# Fitting a minibinder to a tail fiber assembly protein

An exposed protein backbone asks for precisely placed hydrogen-bond partners, while oily side chains ask to be covered. This site on a tail fiber assembly protein from Enterobacterales presented both, with acidic residues alongside. A 63-residue minibinder had to meet these demands with one small fold. All structures and binding outcomes here were computational estimates, and none was measured.

Target sequence: MEQYYYSTSKNLLFPGSLFSDYNDVGMWPDDAKPVSDEIYQEFGSTPAPAGKIMVTGDDGLPAWGDQPAPTQDELIANAESKKSSLLAAAAAAIAPLQDAVDLDIATDEETALQTAWKKYRVLLNRVDTSVAPDIEWPETPE

Starting binder: MSRRYELREYTEEDGYSYFPEIEVFDKKTGKVVFSFAPNVAGSEEILEEYLEDLRRVLERKYR

The predicted pose of the binder on its target:
């Protein structure tokens, strides 16, 4: 039994040491073919090069192909994640300034900074992520 | 019943490099059974299916 196998239908490498375990549940790929330890090292245990994904080469073995461009749905999801992260940061910046204002010990600088953060948060909440990637993000205070 | 096998992210740092991988760890023996780099998969769907199948395979082995 070889140590590692490649399945073109699954486009992934499989460990020969788990063959019987995979086979017991009917999940060992019918088209799995043995590959060298060097193929496993390049395409299994080593991270893919930047911008690359594993594809089936012309010889039936793994090769590096280009990562596809992001879809509109992926661009929107990325923008939503960014908006959520920026809103969390704004809330974290505002909280201690609000405490100082609430206790009547805020300096003029602290009051002005809180106003800038609150304005930023208002503008950020208005960002429309559905037009990703053509989004104008408000500038962070200071 | 606790699970015998654990899928965990392993990051090795030698002061100069960072090498992330996912490990299949056997809690009964204290040994790594298999490891792979998750970013080789062509999509998150492919990776998730692979990991789910692997979990099912390993659960049968722990009986």
């Amino acid at each position: 039994m070889e140590q590692y196998y490649y399945s073109t239908s699954k486009n992934l490498l499989f460990p020969g040491s788990l063959f019987s375990d995979y086979n017991d549940v009917g999940m060992w790929p019918d088209d799995a073919k043995p590959v060298s330890d060097e193929i496993y090292q390049e395409f299994g245990s080593t991270p893919a090069p930047a911008g690359k994904i594993m594809v089936t080469g012309d010889d039936g073995l793994p090769a590096w192909g280009d990562q596809p461009a992001p879809t509109q749905d992926e661009l929107i999801a990325n923008a939503e994640s960014k908006k959520s992260s920026l809103l969390a940061a704004a809330a974290a910046a505002i909280a201690p300034l609000q405490d100082a204002v609430d206790l009547d010990i805020a300096t003029d600088e602290e009051t002005a900074l809180q106003t800038a953060w609150k304005k930023y948060r208002v503008l950020l909440n208005r960002v429309d992520t559905s037009v990703a990637p053509d989004i104008e993000w408000p500038e962070t205070p200071e | 019943m606790s699970r015998r096998y654990e899928l965990r992210e392993y990051t090795e740092e030698d002061g100069y490099s960072y090498f992330p991988e996912i490990e299949v760890f056997d809690k009964k023996t204290g040994k790594v059974v298999f490891s792979f780099a998750p970013n080789v998969a062509g999509s998150e769907e492919i990776l998730e299916e692979y990991l789910e199948d692997l979990r099912r395979v390993l659960e049968r082995k722990y009986r």

The starting design, which served as the first lead, met the target through its third strand and its helix. Each variant was built from the current lead and compared with it.

## P20→N/I46→L/D53→S

The binder was altered by P20→N/I46→L/D53→S, and its predicted grip loosened. In the helix, I46 had rested against target L12 and D53 against target M27; P20, in the second strand, had no stable contact. Leucine branches differently from isoleucine and serine is shorter than aspartate, so either contact might have suffered, but no reliable pose emerged to show it.

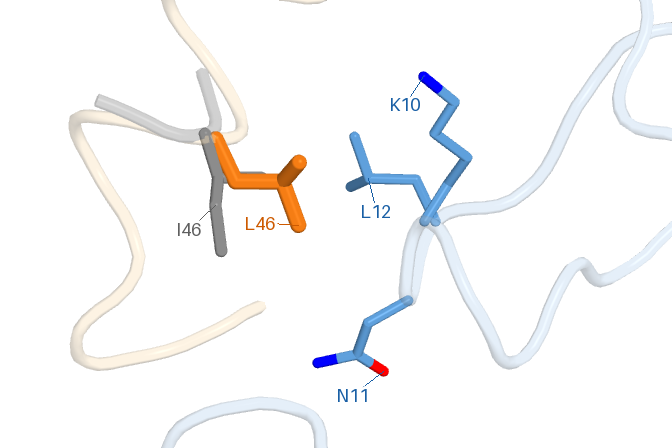
I46→L near target K10, N11 and L12, with the variant overlaid on the earlier pose (old side chain gray, new orange, target residues blue). Throughout, dashed lines are the polar contacts of just the one model drawn; the description keeps to bonds found in a majority of the models.

## N39→M/V40→M/V57→I

The main point about N39→M/V40→M/V57→I was that it weakened the predicted interaction. Third-strand N39 had hydrogen-bonded to the backbone of target A48, which a methionine side chain cannot readily do. V40 had lain against target A48 and W64, and helical V57 against target D21 and Y22. The variant could not be placed with confidence, leaving the cause unresolved.

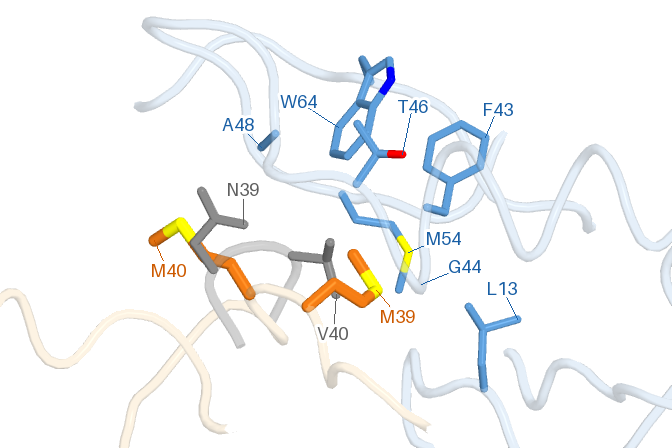
V40→M and N39→M among target residues including A48, M54 and W64.

## D53→A/L54→Y/R56→K

Between D53→A/L54→Y/R56→K and the current lead, predicted binding favored the lead. On the helix, D53 and R56 had both touched target M27, while L54 met target Y22. Shortening two side chains and enlarging the one between them may have spoiled the fit, although the model gave no dependable arrangement.

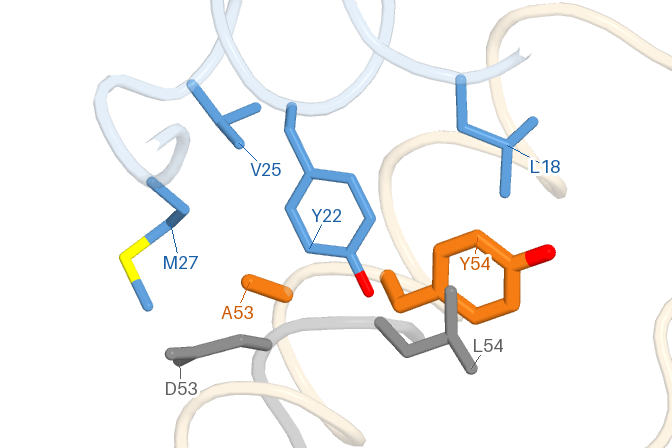
L54→Y and D53→A beside target L18, Y22, V25 and M27.

## N39→S/R56→H/L58→V

With N39→S/R56→H/L58→V, the modelled grip tightened, and this variant became the lead. S39 kept the hydrogen bond to the backbone of target A48 but gave up asparagine's packing. H56 touched target V25 as well as M27, whereas V58 only grazed target L18.

Elsewhere, binder Y5 gained contacts with target L18 and D21, while binder R60 lost target V25 and binder K61 lost its salt bridge to target D21. These exchanges did not single out a helpful edit.

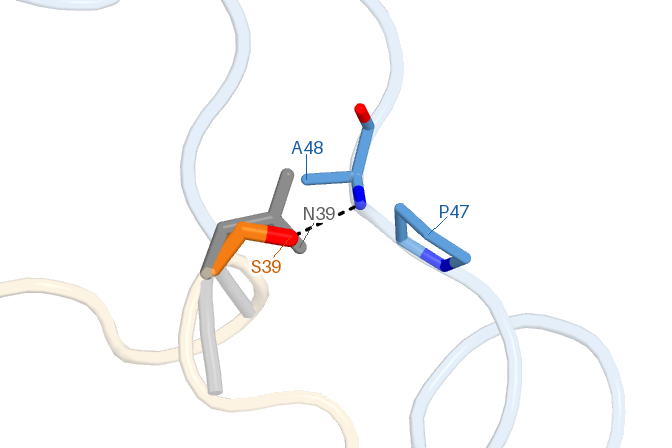
N39→S beside target P47 and A48.

## A37→L/L54→F/V58→F

The edits A37→L/L54→F/V58→F greatly weakened the predicted interaction. Third-strand A37 had shared a backbone hydrogen bond with target G44 and touched target P47. L54 and V58 had both brushed target L18. Three larger side chains might have crowded the interface, but without a trustworthy pose this remained conjecture.

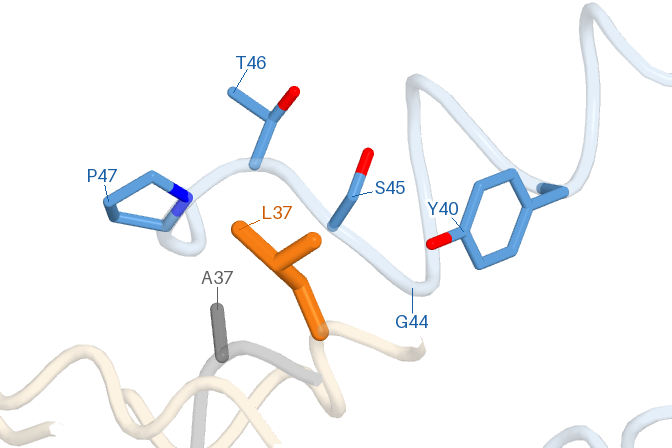
A37→L near target G44 and P47, with the variant superimposed on the earlier pose.

## V33→L/F34→M/A37→Q

Set against V33→L/F34→M/A37→Q, the current lead held a large advantage in predicted binding. All three edits lay in the third strand. V33 had skimmed target S17, F34 had covered target Y4, P15 and Y40, and A37 had sat by target G44. The variant traded a rigid ring for a flexible chain and lengthened two other side chains. Its placement was too uncertain to reveal which mattered.

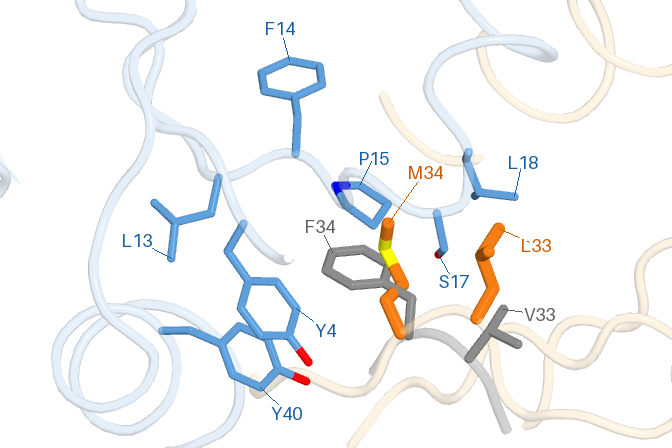
F34→M and V33→L near target Y4, P15, S17 and Y40, with the variant overlaid on the earlier pose.

## F19→Y/P38→A/V57→I

Introducing F19→Y/P38→A/V57→I tightened the predicted grip greatly, giving a new lead. In the second strand, F19 had lacked a stable contact; Y19 lay on target P47 and hydrogen-bonded to the backbone of target A48. A38 lightly touched target G44 and, unlike proline, offered a backbone NH. I57, one carbon larger than valine, added target L18 to its contacts with D21 and Y22.

The pose also shifted. Binder Y16 reached target Q67 and P68, binder F34 reached target L18, and binder Y5 lost its contacts. The gain could not be assigned to one edit.

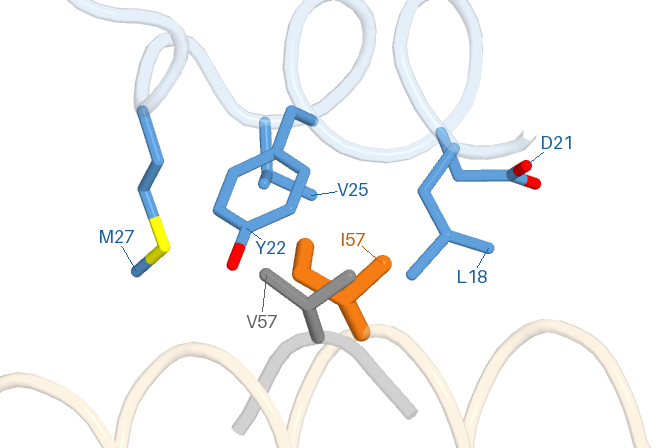
V57→I among target residues including L18, D21 and Y22.

## F34→D/F36→L/V58→L

What stood out about F34→D/F36→L/V58→L was a much weaker predicted interaction. F34 had covered target P15 and L18, and V58 had grazed L18. F36, also in the third strand, had nestled among target Y4, L13, F14, P15 and Y40. No credible pose was found. Removing two rings and bringing a charge to this oily surface was a plausible cause.

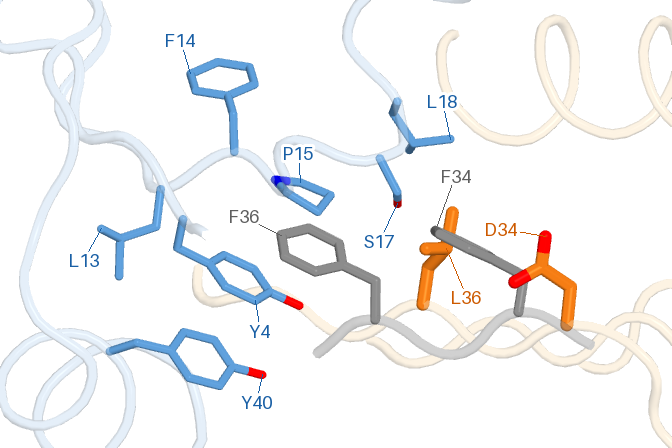
F36→L and F34→D beside target Y4, L13, F14, P15, L18 and Y40.

## F34→M/A37→S/K61→R

F34→M/A37→S/K61→R roughly tied with the current lead in predicted binding and was not kept. M34 retained target L18 but lost P15. S37 added a side-chain hydrogen bond to target Y40. Near the helix end, R61 preserved lysine's salt bridge to target D21 and also bonded to the backbone of target S17. The new polar contacts may have offset the lost packing, or simply added little.

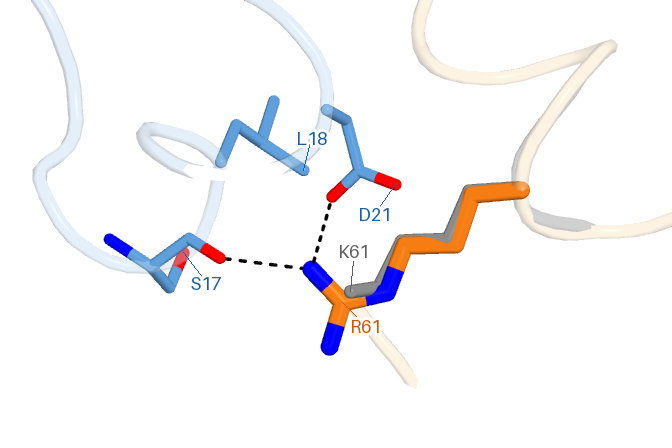
K61→R beside target S17, L18 and D21.

## Y16→F/F34→L/A38→T

After Y16→F/F34→L/A38→T, the computed grip was far looser. Loop residue Y16 had lain against target Q67 and P68; F16, lacking the hydroxyl, held no stable contact. L34 kept target P15 but lost L18, and the branched T38 no longer touched target G44. The binder shifted, its F36 and A37 both losing target Y40, which suggested that the disturbance had spread along the strand.

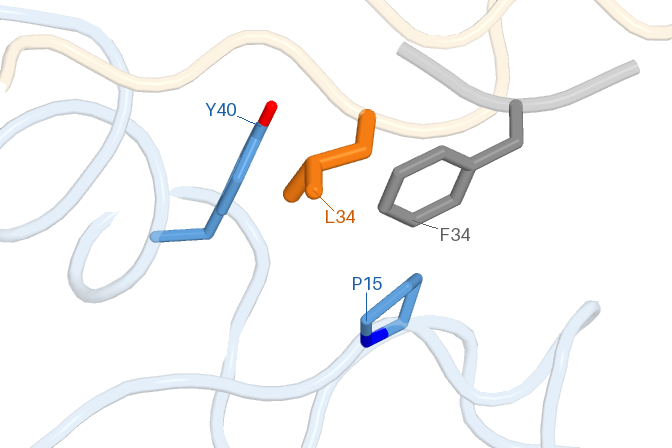
F34→L near target P15 and Y40, with the old binder superimposed on the new pose.

## S39→N/E44→A/H56→R

The essential result for S39→N/E44→A/H56→R was a sharply weakened predicted interaction. S39 had made light contact with target F43, G44 and M54, and H56 with target V25 and M27. Helical E44 had no steady partner. Two edits restored starting residues, yet the model found no reliable pose. These sparse contacts did not explain so large a loss.

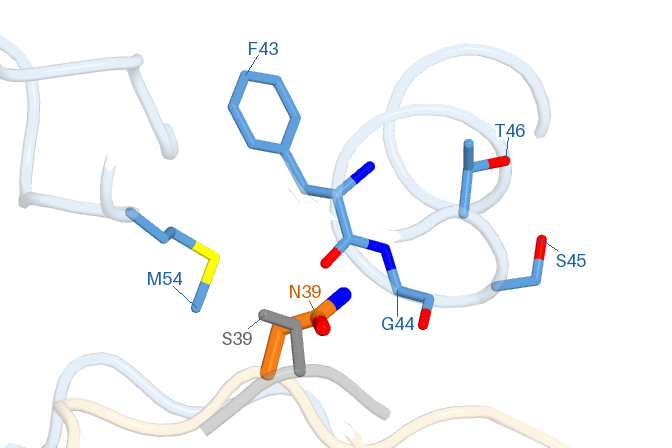
S39→N near target F43, G44 and M54, with the variant overlaid on the earlier pose.

## F34→L/F36→Y/R60→Y

Comparing F34→L/F36→Y/R60→Y with the current lead, predicted binding strongly favored the lead. Y36 left phenylalanine's hydrophobic seat for target L18 and D21, hydrogen-bonding to the latter, perhaps because its hydroxyl was awkward to bury. L34 merely brushed target D21. On the helix, Y60 kept target V25 but lost arginine's salt bridge to target D24. The shifted pose gained hydrogen bonds to the target backbone, but binder Y19 lost target P47 and A48.

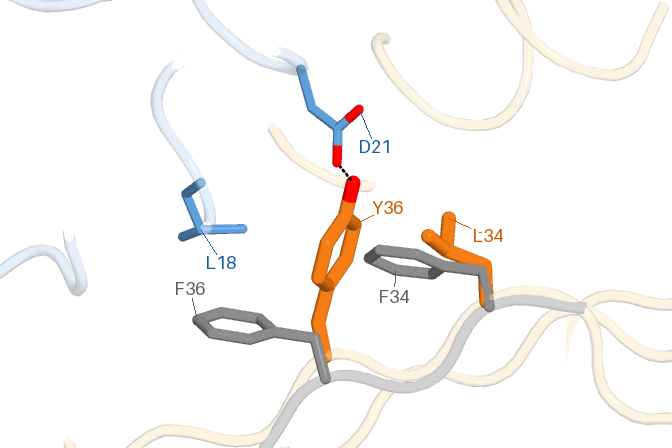
F36→Y and F34→L near target L18 and D21, with the old binder overlaid on the new pose.

## Y19→L/F34→N/F36→M

Changing the binder by Y19→L/F34→N/F36→M loosened its predicted grip severely. L19, with neither ring nor hydroxyl, lost target P47 and A48. The pose moved, carrying M36 to target L18 and D21 and leaving N34 barely against D21. Binder D53 gained a salt bridge to target K10, evidently too little compensation. Methionine has no hydroxyl, so hydroxyl burial could not be a general explanation for this displacement; loss of the paired phenylalanines fitted both cases.

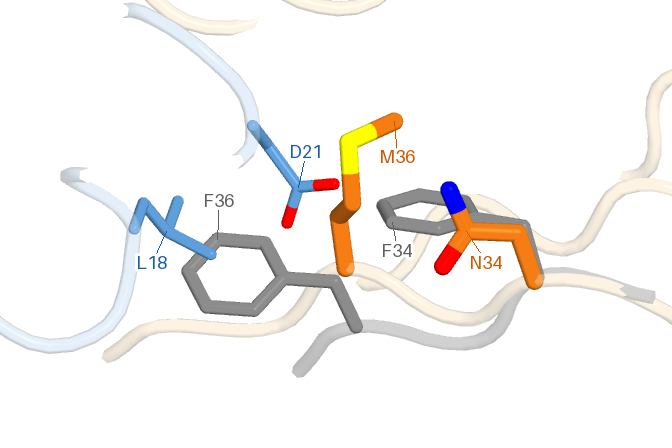
F36→M and F34→N near target L18 and D21, with the old binder superimposed on the new pose.

## P20→F/S39→N/V58→L

The notable feature of P20→F/S39→N/V58→L was a stronger predicted interaction, which made it the lead. Where serine had made only light contact, N39 hydrogen-bonded to the backbone of target F43, T46 and A48 and packed against P47 and A48. An amide can both donate and accept hydrogen bonds, which suits exposed backbone. L58 rested more fully on target L18. F20, like proline, had no stable target contact.

Binder D14 gained hydrogen bonds to target G51 and Q67, while binder Y19 lost its bond to target A48. Both S39→N and V58→L had appeared in losing variants, so their value seemed to depend on the accompanying edits.

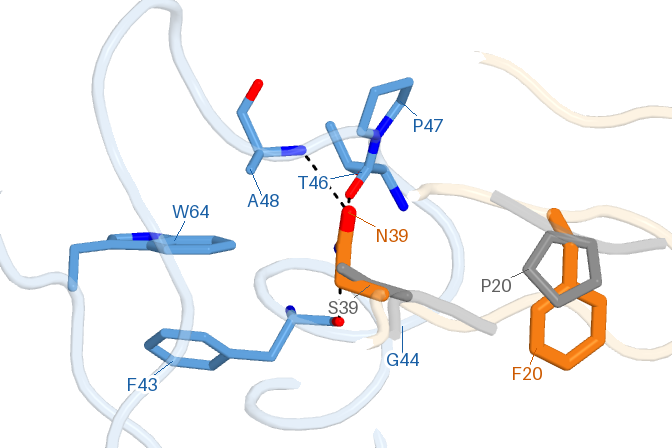
S39→N and P20→F with target residues including F43, T46, P47 and A48.

## D14→K/A37→K/D53→E

For D14→K/A37→K/D53→E against the current lead, predicted binding was about even, and the lead stayed. In the first strand, K14 lost aspartate's hydrogen bond to the backbone of target G51 but kept its own backbone bond to target Q67. K37 added contact with target S45, which binder Y19 lost. The longer E53 still touched target M27 and now hydrogen-bonded to target Y22. Gains and losses apparently balanced.

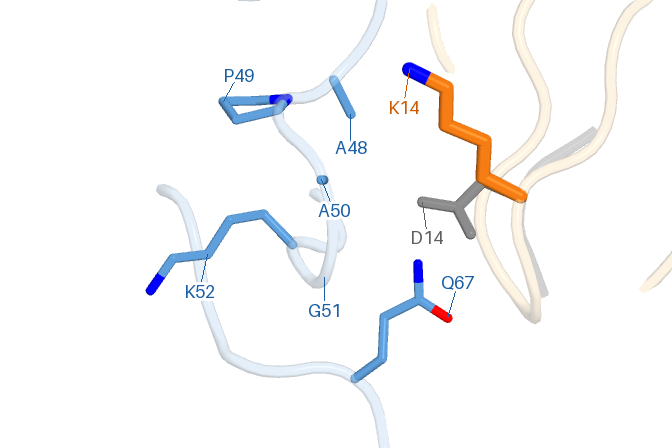
D14→K among target residues including G51, K52 and Q67.

## D14→N/S35→E/E44→L

The binder was altered by D14→N/S35→E/E44→L, and its predicted grip stayed much as it was, so these edits were not adopted. N14 likewise lost target G51 while keeping the backbone bond to target Q67, suggesting that the G51 bond was dispensable. Positions 35 and 44 had no steady target contact before or after. Binder S17 lost target I53 without evident cost.

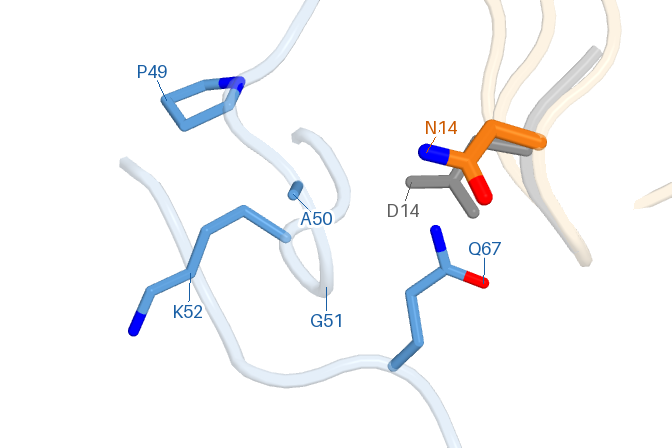
D14→N among target residues including G51 and Q67.

## The final design and what the target wanted

The best design was the P20→F/S39→N/V58→L variant, which had a confidently modelled interface and far better predicted binding than the start. Its net edits were F19→Y/P20→F/P38→A/R56→H/V57→I, since N39 and L58 had been restored.

Final binder: MSRRYELREYTEEDGYSYYFEIEVFDKKTGKVVFSFAANVAGSEEILEEYLEDLRHILERKYR

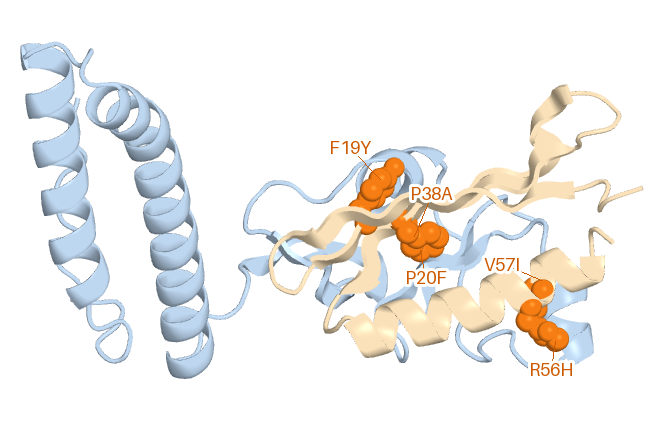
The final complex, with the target pale blue, the binder pale orange and side chains differing from the start as orange spheres.

The predictions favored a hydrophobic center, with binder F36 among target Y4, L13, F14, P15 and Y40, and binder F34 over target P15 and L18. Methionine was tolerated at position 34 in one combination. Along the helix, they favored Y50 against target L12 and F14, aliphatic L54, I57 and L58 over target L18 and Y22, and lysine or arginine at position 61 opposite target D21.

The target backbone from F43 to A48 was best met by hydrogen-bond partners: the backbone of a small binder A38, the amide of N39 and the hydroxyl of Y19. Binder Y16 extended the interface to target Q67, P68 and E74. Binder positions 14, 35 and 44 appeared permissive, and position 37 accepted serine or lysine in the later pose.

The predictions argued against replacing F34 and F36 together, putting aspartate or asparagine at position 34, giving up Y16 or Y19, and placing aromatic bulk at position 54. Because every variant combined three edits, these were lessons about combinations, and no single side chain's contribution was isolated.